The target is a DUF2442 domain-containing protein from Methylococcales.

Target sequence: MRTATTTETHQALGIIPSAPWRVLNIKIEPCHRLQVTFMDGSTGWVDLSQWLRSGRIDGSIFEALREEDFFRLAAVELGVITWPNGADLSPDAMYDALQQSAEWKPS

Starting binder sequence: SILERMINILNVMEPFEISEENRRQIEKLRSQISKAEKIFESLSPEFQKSVLKALLFNLRRILHRFFAQPSGEIVKRLRKQFRSLVKEVQ

Structure prediction before any mutation:
């Protein structure tokens, strides 16, 4: 009996293989920065310092990321950059930005 | 089941979703979960886990905006439920 591959199973269920913006790994850098590698092999830099200082995130789950020691706890869960409190970064928005520039610095 | 828990999360969040694109993605994900339910027991444990991971990734993308808002008890409850599913599948 032939064993179906993961891709074949996902296609049969209508579950398309993950988009290229699924995150493969990260490197944590000082000052709220990350190096990001995506499933398609593309890479880029993310600088969250400006966004985290903004008033836009006040009252949100992202406030905790202002603390450098907490920021460093970032990990990749199922293709998404996530922090222990459940905060995450949209991989498709990040990927789209990094296709246009070597660095994404949201404000 | 894990699949039933995913459906429950969608049932709770869907009334709050105003984006037509996200509504289409919710319908698509419901269909994918329904198809998975029909064959789940016939898959090897390795393929069961792979299917659950793919479905959870799709669920997280639908929930992203909902989870990012500074909001009350419902958002916090669903976030906790979703985190529990991720831990169990990993």

All structures and binding outcomes here are computed, not measured.

## Step 1: binder positions 41 and 70

Does mutating glutamate 41 to serine and proline 70 to phenylalanine disrupt the binder's association with the target?

Prediction: Yes, association is disrupted. Position 41 lies in helix 2 and position 70 in a loop. Neither design docks convincingly, so contacts cannot explain the loss. The starting design remains the incumbent, the best so far.

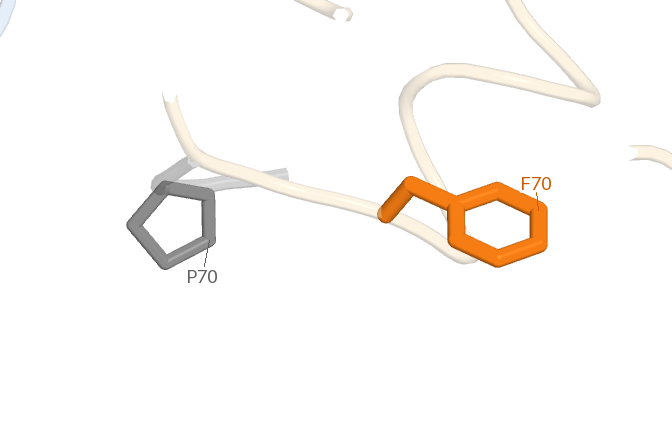
Proline 70 to phenylalanine, with the old binder overlaid on the new pose, the old side chain gray, the new orange, and no target residue (blue in close-ups) near enough to show. The close-ups each come from a single predicted structure, whose polar contacts are dashed; the description keeps to bonds found in a majority of the models.

## Step 2: binder positions 56, 60 and 70

Would you keep or drop a variant with leucine 56 to lysine, arginine 60 to glycine and proline 70 to leucine?

Prediction: Drop it; binding suffers. Again there is no reliable pose to interpret, though glycine may destabilise helix 3, which holds positions 56 and 60.

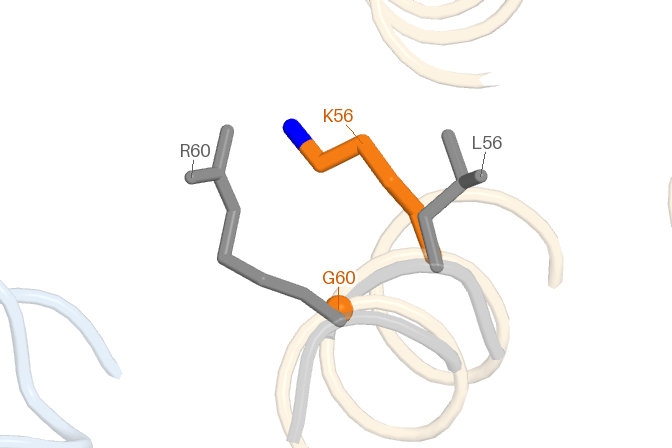
Arginine 60 to glycine and leucine 56 to lysine, with the old binder overlaid on the new pose and no target residue nearby.

## Step 3: binder positions 47 and 83

Does the binder gain or lose affinity with phenylalanine 47 to glutamate and arginine 83 to lysine?

Prediction: Neither; affinity is roughly conserved. Helix 3 acquires an acid and helix 4 keeps its positive charge, but the binder's placement stays uncertain. The incumbent stands.

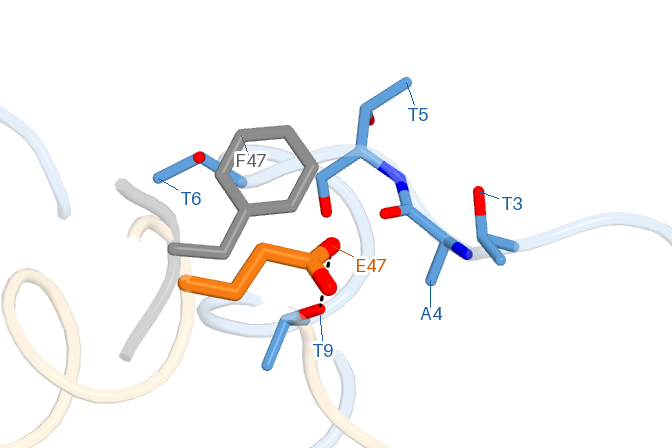
Phenylalanine 47 to glutamate, near target Thr5, Thr6 and Thr9.

## Step 4: binder positions 54 and 57

Is this binder improved by alanine 54 to asparagine and phenylalanine 57 to histidine?

Prediction: It appears not; binding worsens. Both mutations make helix 3 more polar, but no dependable contacts show whether either is at fault. The pair is dropped.

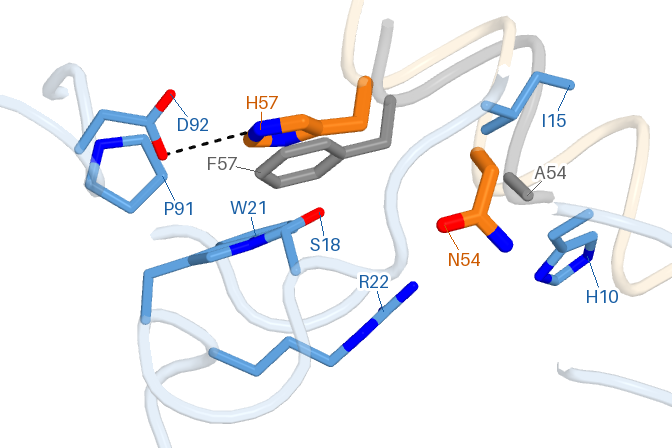
Phenylalanine 57 to histidine and alanine 54 to asparagine, near target Ile15, Trp21 and Arg22.

## Step 5: binder positions 56 and 79

How do leucine 56 to valine and arginine 79 to phenylalanine affect recognition of the target?

Prediction: Recognition suffers. Helix 3 gets a shorter side chain and helix 4 loses a charge. With docking still unresolved, the cause is unclear, and neither mutation is kept.

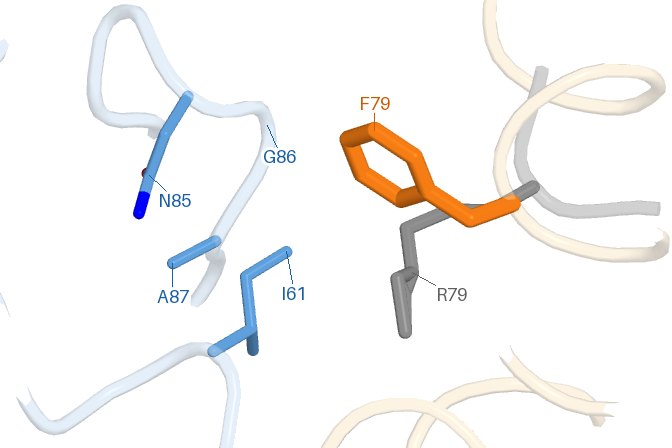
Arginine 79 to phenylalanine, near target Ile61, Asn85 and Gly86.

## Step 6: binder positions 54 and 64

Suppose alanine 54 to isoleucine and histidine 64 to asparagine are introduced. What happens to binding?

Prediction: It probably weakens. These helix 3 mutations add hydrophobic bulk and remove a ring, without yielding a trustworthy complex to explain the decline. Both are discarded.

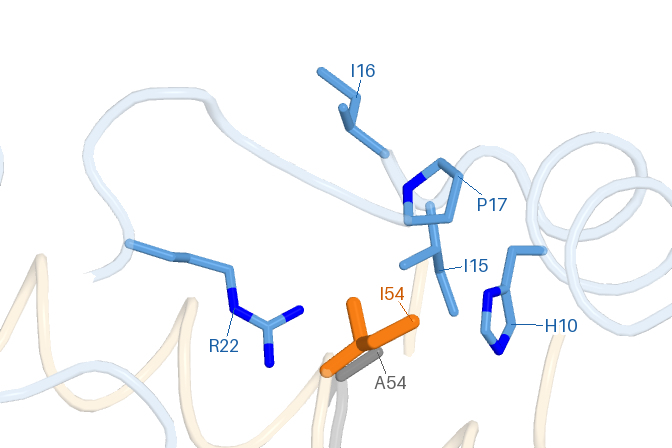
Alanine 54 to isoleucine, near target Ile15, Pro17 and Arg22.

## Step 7: binder position 32

Does glutamine 32 to isoleucine disrupt association?

Prediction: Yes, association is disrupted. Isoleucine removes a hydrogen-bonding side chain from helix 2, but neither pose is firm enough to identify a lost partner. Gln32 stays.

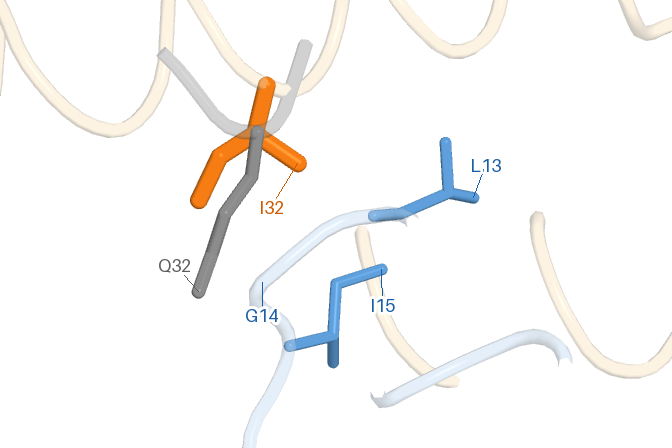
Glutamine 32 to isoleucine, near target Leu13, Gly14 and Ile15.

## Step 8: binder positions 47, 51 and 53

Would you keep or drop phenylalanine 47 to threonine, valine 51 to threonine and lysine 53 to aspartate?

Prediction: Keep them; binding improves. A well-defined pose now emerges. In binder helix 3, Thr47 hydrogen-bonds to target Thr6 and rests against Thr6 and Thr9, while Thr51 hydrogen-bonds to target His10. Binder Asp53 forms a salt bridge with target Arg22.

Threonine offers both a hydroxyl and a methyl group, which plausibly suits this partly polar target helix. No single mutation can take the credit, and all three enter the new incumbent.

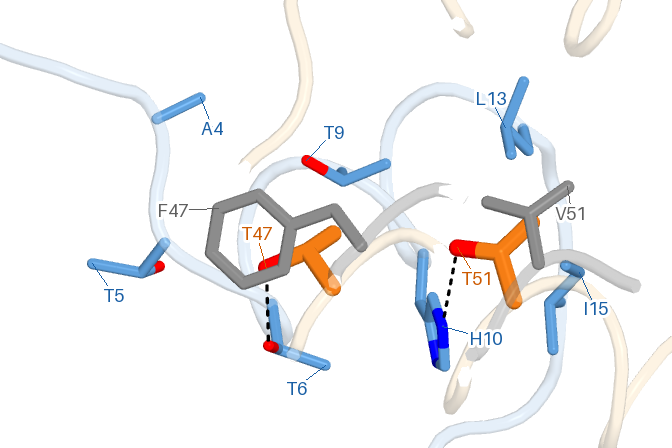
Phenylalanine 47 to threonine and valine 51 to threonine, near target Thr6, Thr9 and His10.

## Step 9: binder positions 47, 50 and 51

Is affinity gained or lost with threonine 47 to glutamine, serine 50 to isoleucine and threonine 51 to valine?

Prediction: Much affinity is lost, along with the defined pose. In the incumbent, the two threonines hydrogen-bond to target Thr6 and His10, which Ser50 only grazes. Replacing all three small hydroxyl side chains probably spoils that fit, so the variant is dropped.

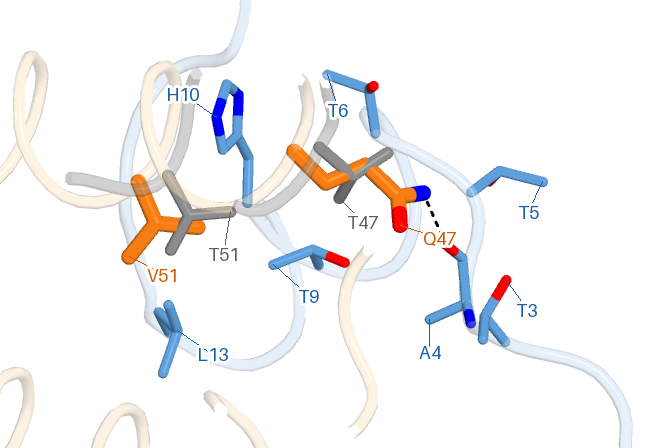
Threonine 47 to glutamine and threonine 51 to valine, near target Thr6, Thr9 and His10.

## Step 10: binder positions 57 and 70

Is the binder improved by phenylalanine 57 to isoleucine and proline 70 to phenylalanine?

Prediction: It appears so. Binder Phe57 lies against target Trp21, Arg22, Gly79, Val80 and Pro91; Ile57 keeps Trp21 and Arg22 and trades the rest for Leu78. In the binder's loop, Pro70 brushes target Gly59, whereas Phe70 finds no lasting partner.

Elsewhere, binder Arg60 gains a hydrogen bond to the backbone of target Glu77, and binder Arg65 and Arg79 form salt bridges with target Asp92 and Asp88, respectively. The Asp53 bridge to Arg22 disappears. The smaller isoleucine may let the helices settle differently, though its effect is not isolated. Both mutations carry forward.

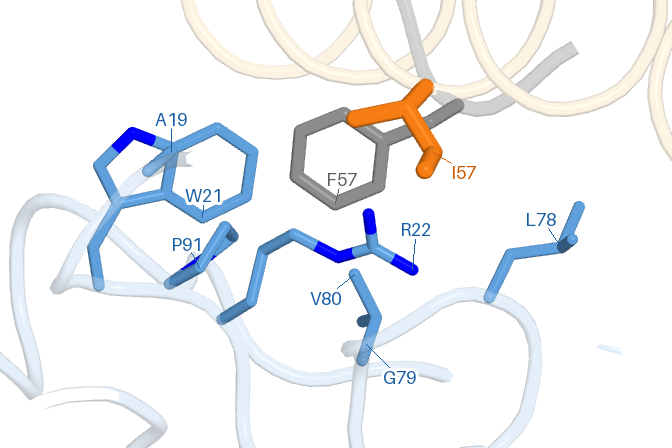
Phenylalanine 57 to isoleucine, near target Trp21, Arg22 and Leu78.

## Step 11: binder position 61

What does arginine 61 to tyrosine do to recognition?

Prediction: Recognition suffers. From helix 3, Arg61 leans on target Trp21 and forms a salt bridge with target Asp92. Tyrosine touches both but is uncharged, suggesting that packing cannot replace the charge pair. Arg61 stays.

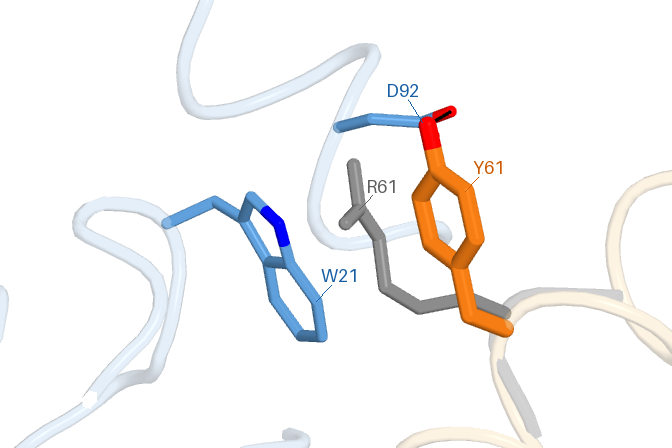
Arginine 61 to tyrosine, beside target Trp21 and Asp92.

## Step 12: binder positions 51 and 83

Suppose we introduce threonine 51 to serine and arginine 83 to isoleucine. How does binding respond?

Prediction: It likely weakens sharply. Ser51 preserves the hydrogen bond to target His10, and binder Ser50 adds another. Ile83 still touches target Gly86 but gives up the salt bridge to Glu77.

Binder Arg60, Arg79 and Val86 also lose interactions with target Thr82, Asp88 and Glu77, respectively. This pattern points toward position 83 without proving it responsible. The incumbent stands.

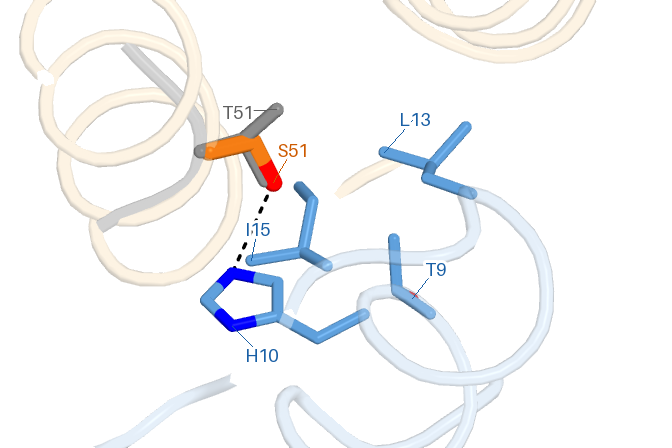
Threonine 51 to serine, near target Thr9, His10 and Leu13.

## Step 13: binder position 54

Does alanine 54 to asparagine disrupt association?

Prediction: No, association is strongly promoted. Ala54 touches target Ile15. Asparagine keeps that contact, reaches target Pro17 and hydrogen-bonds to target Arg22, so its amide seems well matched to this partly polar site. Meanwhile, binder Ser50 takes over from Thr51 in bonding to target His10.

Asn54 joins the incumbent. The same mutation was part of a losing pair in step 4, a reminder that background and accompanying mutations matter.

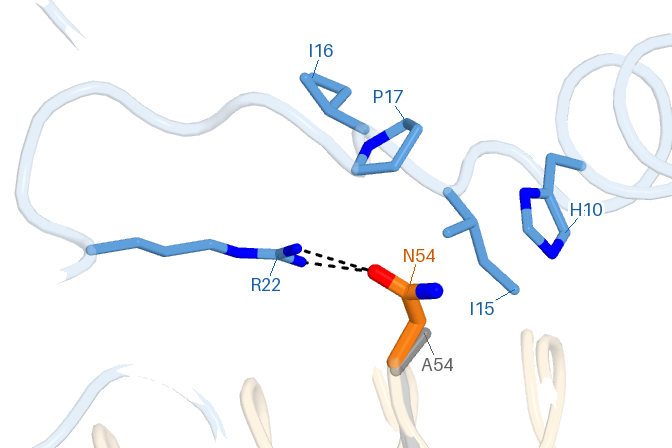
Alanine 54 to asparagine, near target Ile15, Pro17 and Arg22.

## Step 14: binder positions 51, 53 and 54

Would you keep or drop threonine 51 to valine, aspartate 53 to lysine and asparagine 54 to alanine?

Prediction: Drop them; binding suffers badly. Val51 packs against target Leu13, which Thr51 only skims, and position 53 touches target Leu78 with either charge. Ala54 retains target Ile15 but loses Pro17 and the Arg22 hydrogen bond, and binder Thr47 stops packing against target Thr6. Given step 13, losing asparagine probably explains much of the decline.

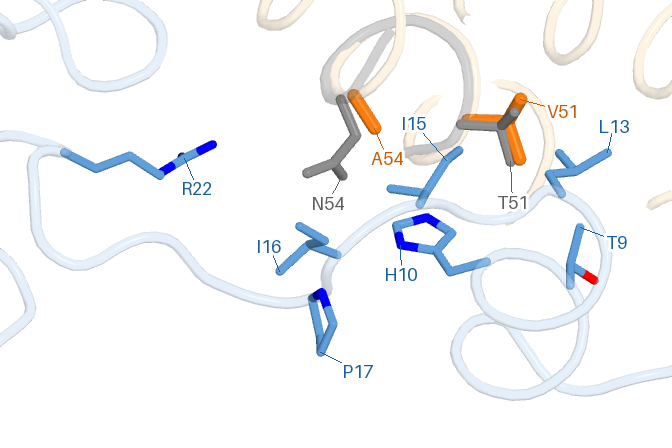
Asparagine 54 to alanine and threonine 51 to valine, near target Leu13, Ile15 and Arg22.

## Step 15: binder position 79

Does arginine 79 to glycine gain or lose affinity relative to the incumbent?

Prediction: It loses a great deal. Arg79 packs against target Ile61 and forms a salt bridge with target Asp88. Glycine does neither and may also loosen helix 4. Arg79 is retained.

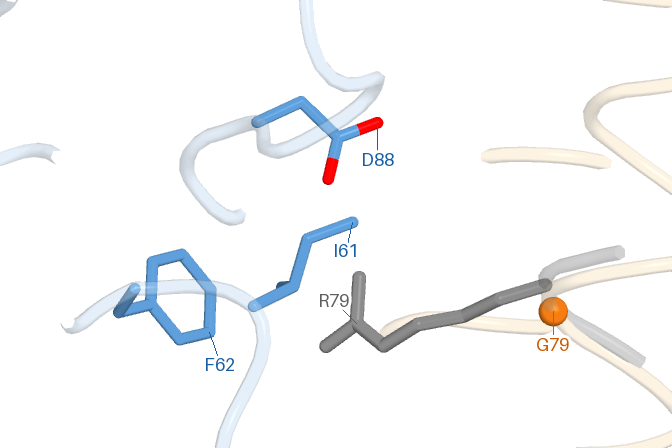
Arginine 79 to glycine, near target Ile61, Phe62 and Asp88.

## Step 16: binder positions 22 and 41

Is the binder improved by asparagine 22 to leucine and glutamate 41 to serine?

Prediction: It appears so. Neither helix 2 position touches the target consistently, before or after, so contacts do not explain the gain. Leucine favors helices more than asparagine does, making an effect on the fold conceivable. Both mutations enter the incumbent.

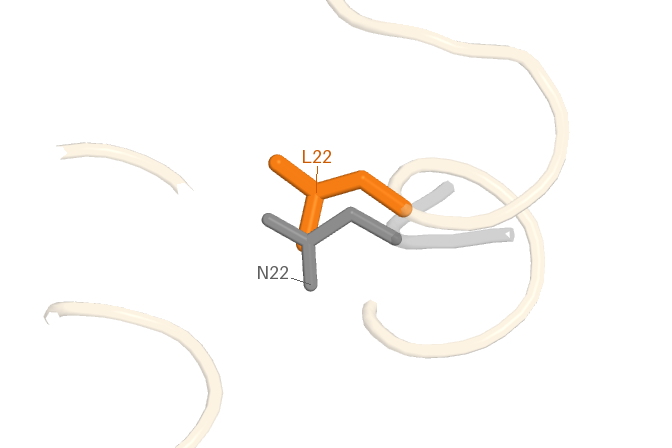
Asparagine 22 to leucine, with no target residue close enough to draw.

## Step 17: binder positions 61 and 64

How is recognition affected by arginine 61 to isoleucine and histidine 64 to glutamate?

Prediction: Recognition suffers severely, and docking becomes uncertain. In the incumbent, Arg61 engages target Trp21 and Asp92, while His64 hydrogen-bonds to target Asp88 and nestles against Ser90 and Pro91. Removing a positive charge and adding a negative one probably conflicts with this acidic patch. Both mutations are dropped.

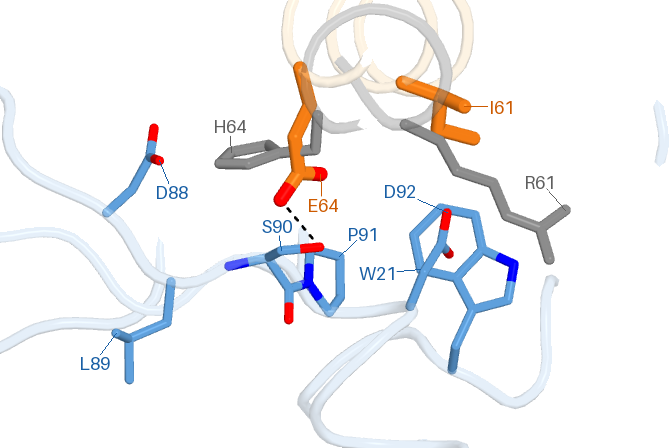
Histidine 64 to glutamate and arginine 61 to isoleucine, near target Trp21, Asp88 and Asp92.

## Step 18: binder positions 47, 57 and 83

Suppose threonine 47 to glutamate, isoleucine 57 to phenylalanine and arginine 83 to glutamine are introduced. What happens to binding?

Prediction: It probably weakens greatly, and no credible pose remains. The mutations alter the binder's contacts with target Thr6 and Thr9, with the Trp21, Arg22 and Leu78 patch, and with Glu77 all at once. Their shares of the loss cannot be separated, and the incumbent stands.

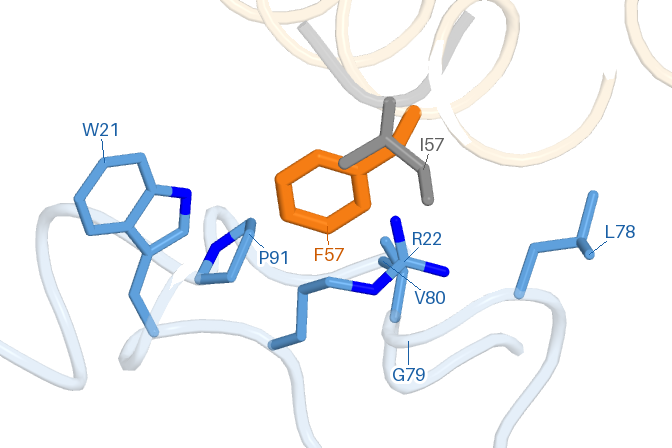
Isoleucine 57 to phenylalanine, near target Trp21, Arg22 and Leu78.

## What this target wants

The best design comes from step 16 and is predicted to bind far better than the start, with a well-defined interface. It carries Leu22, Ser41, Thr47, Thr51, Asp53, Asn54, Ile57 and Phe70.

Final binder sequence: SILERMINILNVMEPFEISEELRRQIEKLRSQISKAEKIFSSLSPETQKSTLDNLLINLRRILHRFFAQFSGEIVKRLRKQFRSLVKEVQ

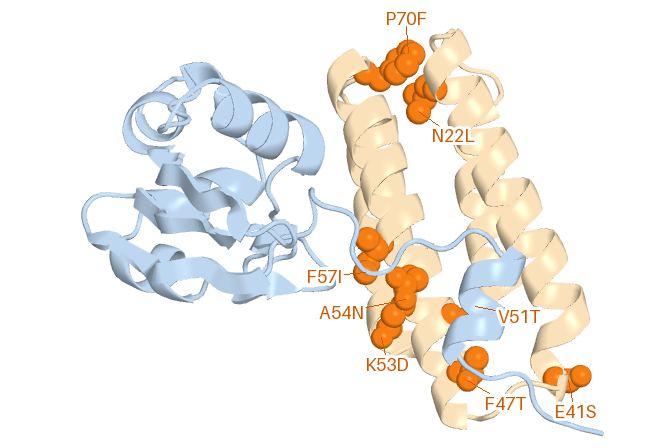
The final complex, with the target pale blue, the binder pale orange and side chains that differ from the start as orange spheres.

The predictions favor an interface built on binder helix 3. It begins with small hydroxyl side chains, Thr47 and Ser50, bonding to target Thr6 and His10. In the middle, Asn54, the clearest individual gain, offers an amide to target Arg22. Around it, aliphatic Leu55, Leu56 and Ile57 cover target Ile15, Leu78 and Trp21. From helix 2, Gln32 bonds to the target backbone at Leu13 and Gly14.

The predictions also favor positive charge facing target Glu77, Asp88 and Asp92. Binder arginines 60, 61, 65, 79 and 83 supply it, and His64 adds a hydrogen bond to Asp88. Single mutations support the arginines at 61 and 79 most directly.

The changes to avoid, as modelled, are removing those charges and shrinking Asn54 to alanine. On the weaker evidence of combined mutations, also avoid an acid at binder position 64 and larger side chains at 47, 50 and 57.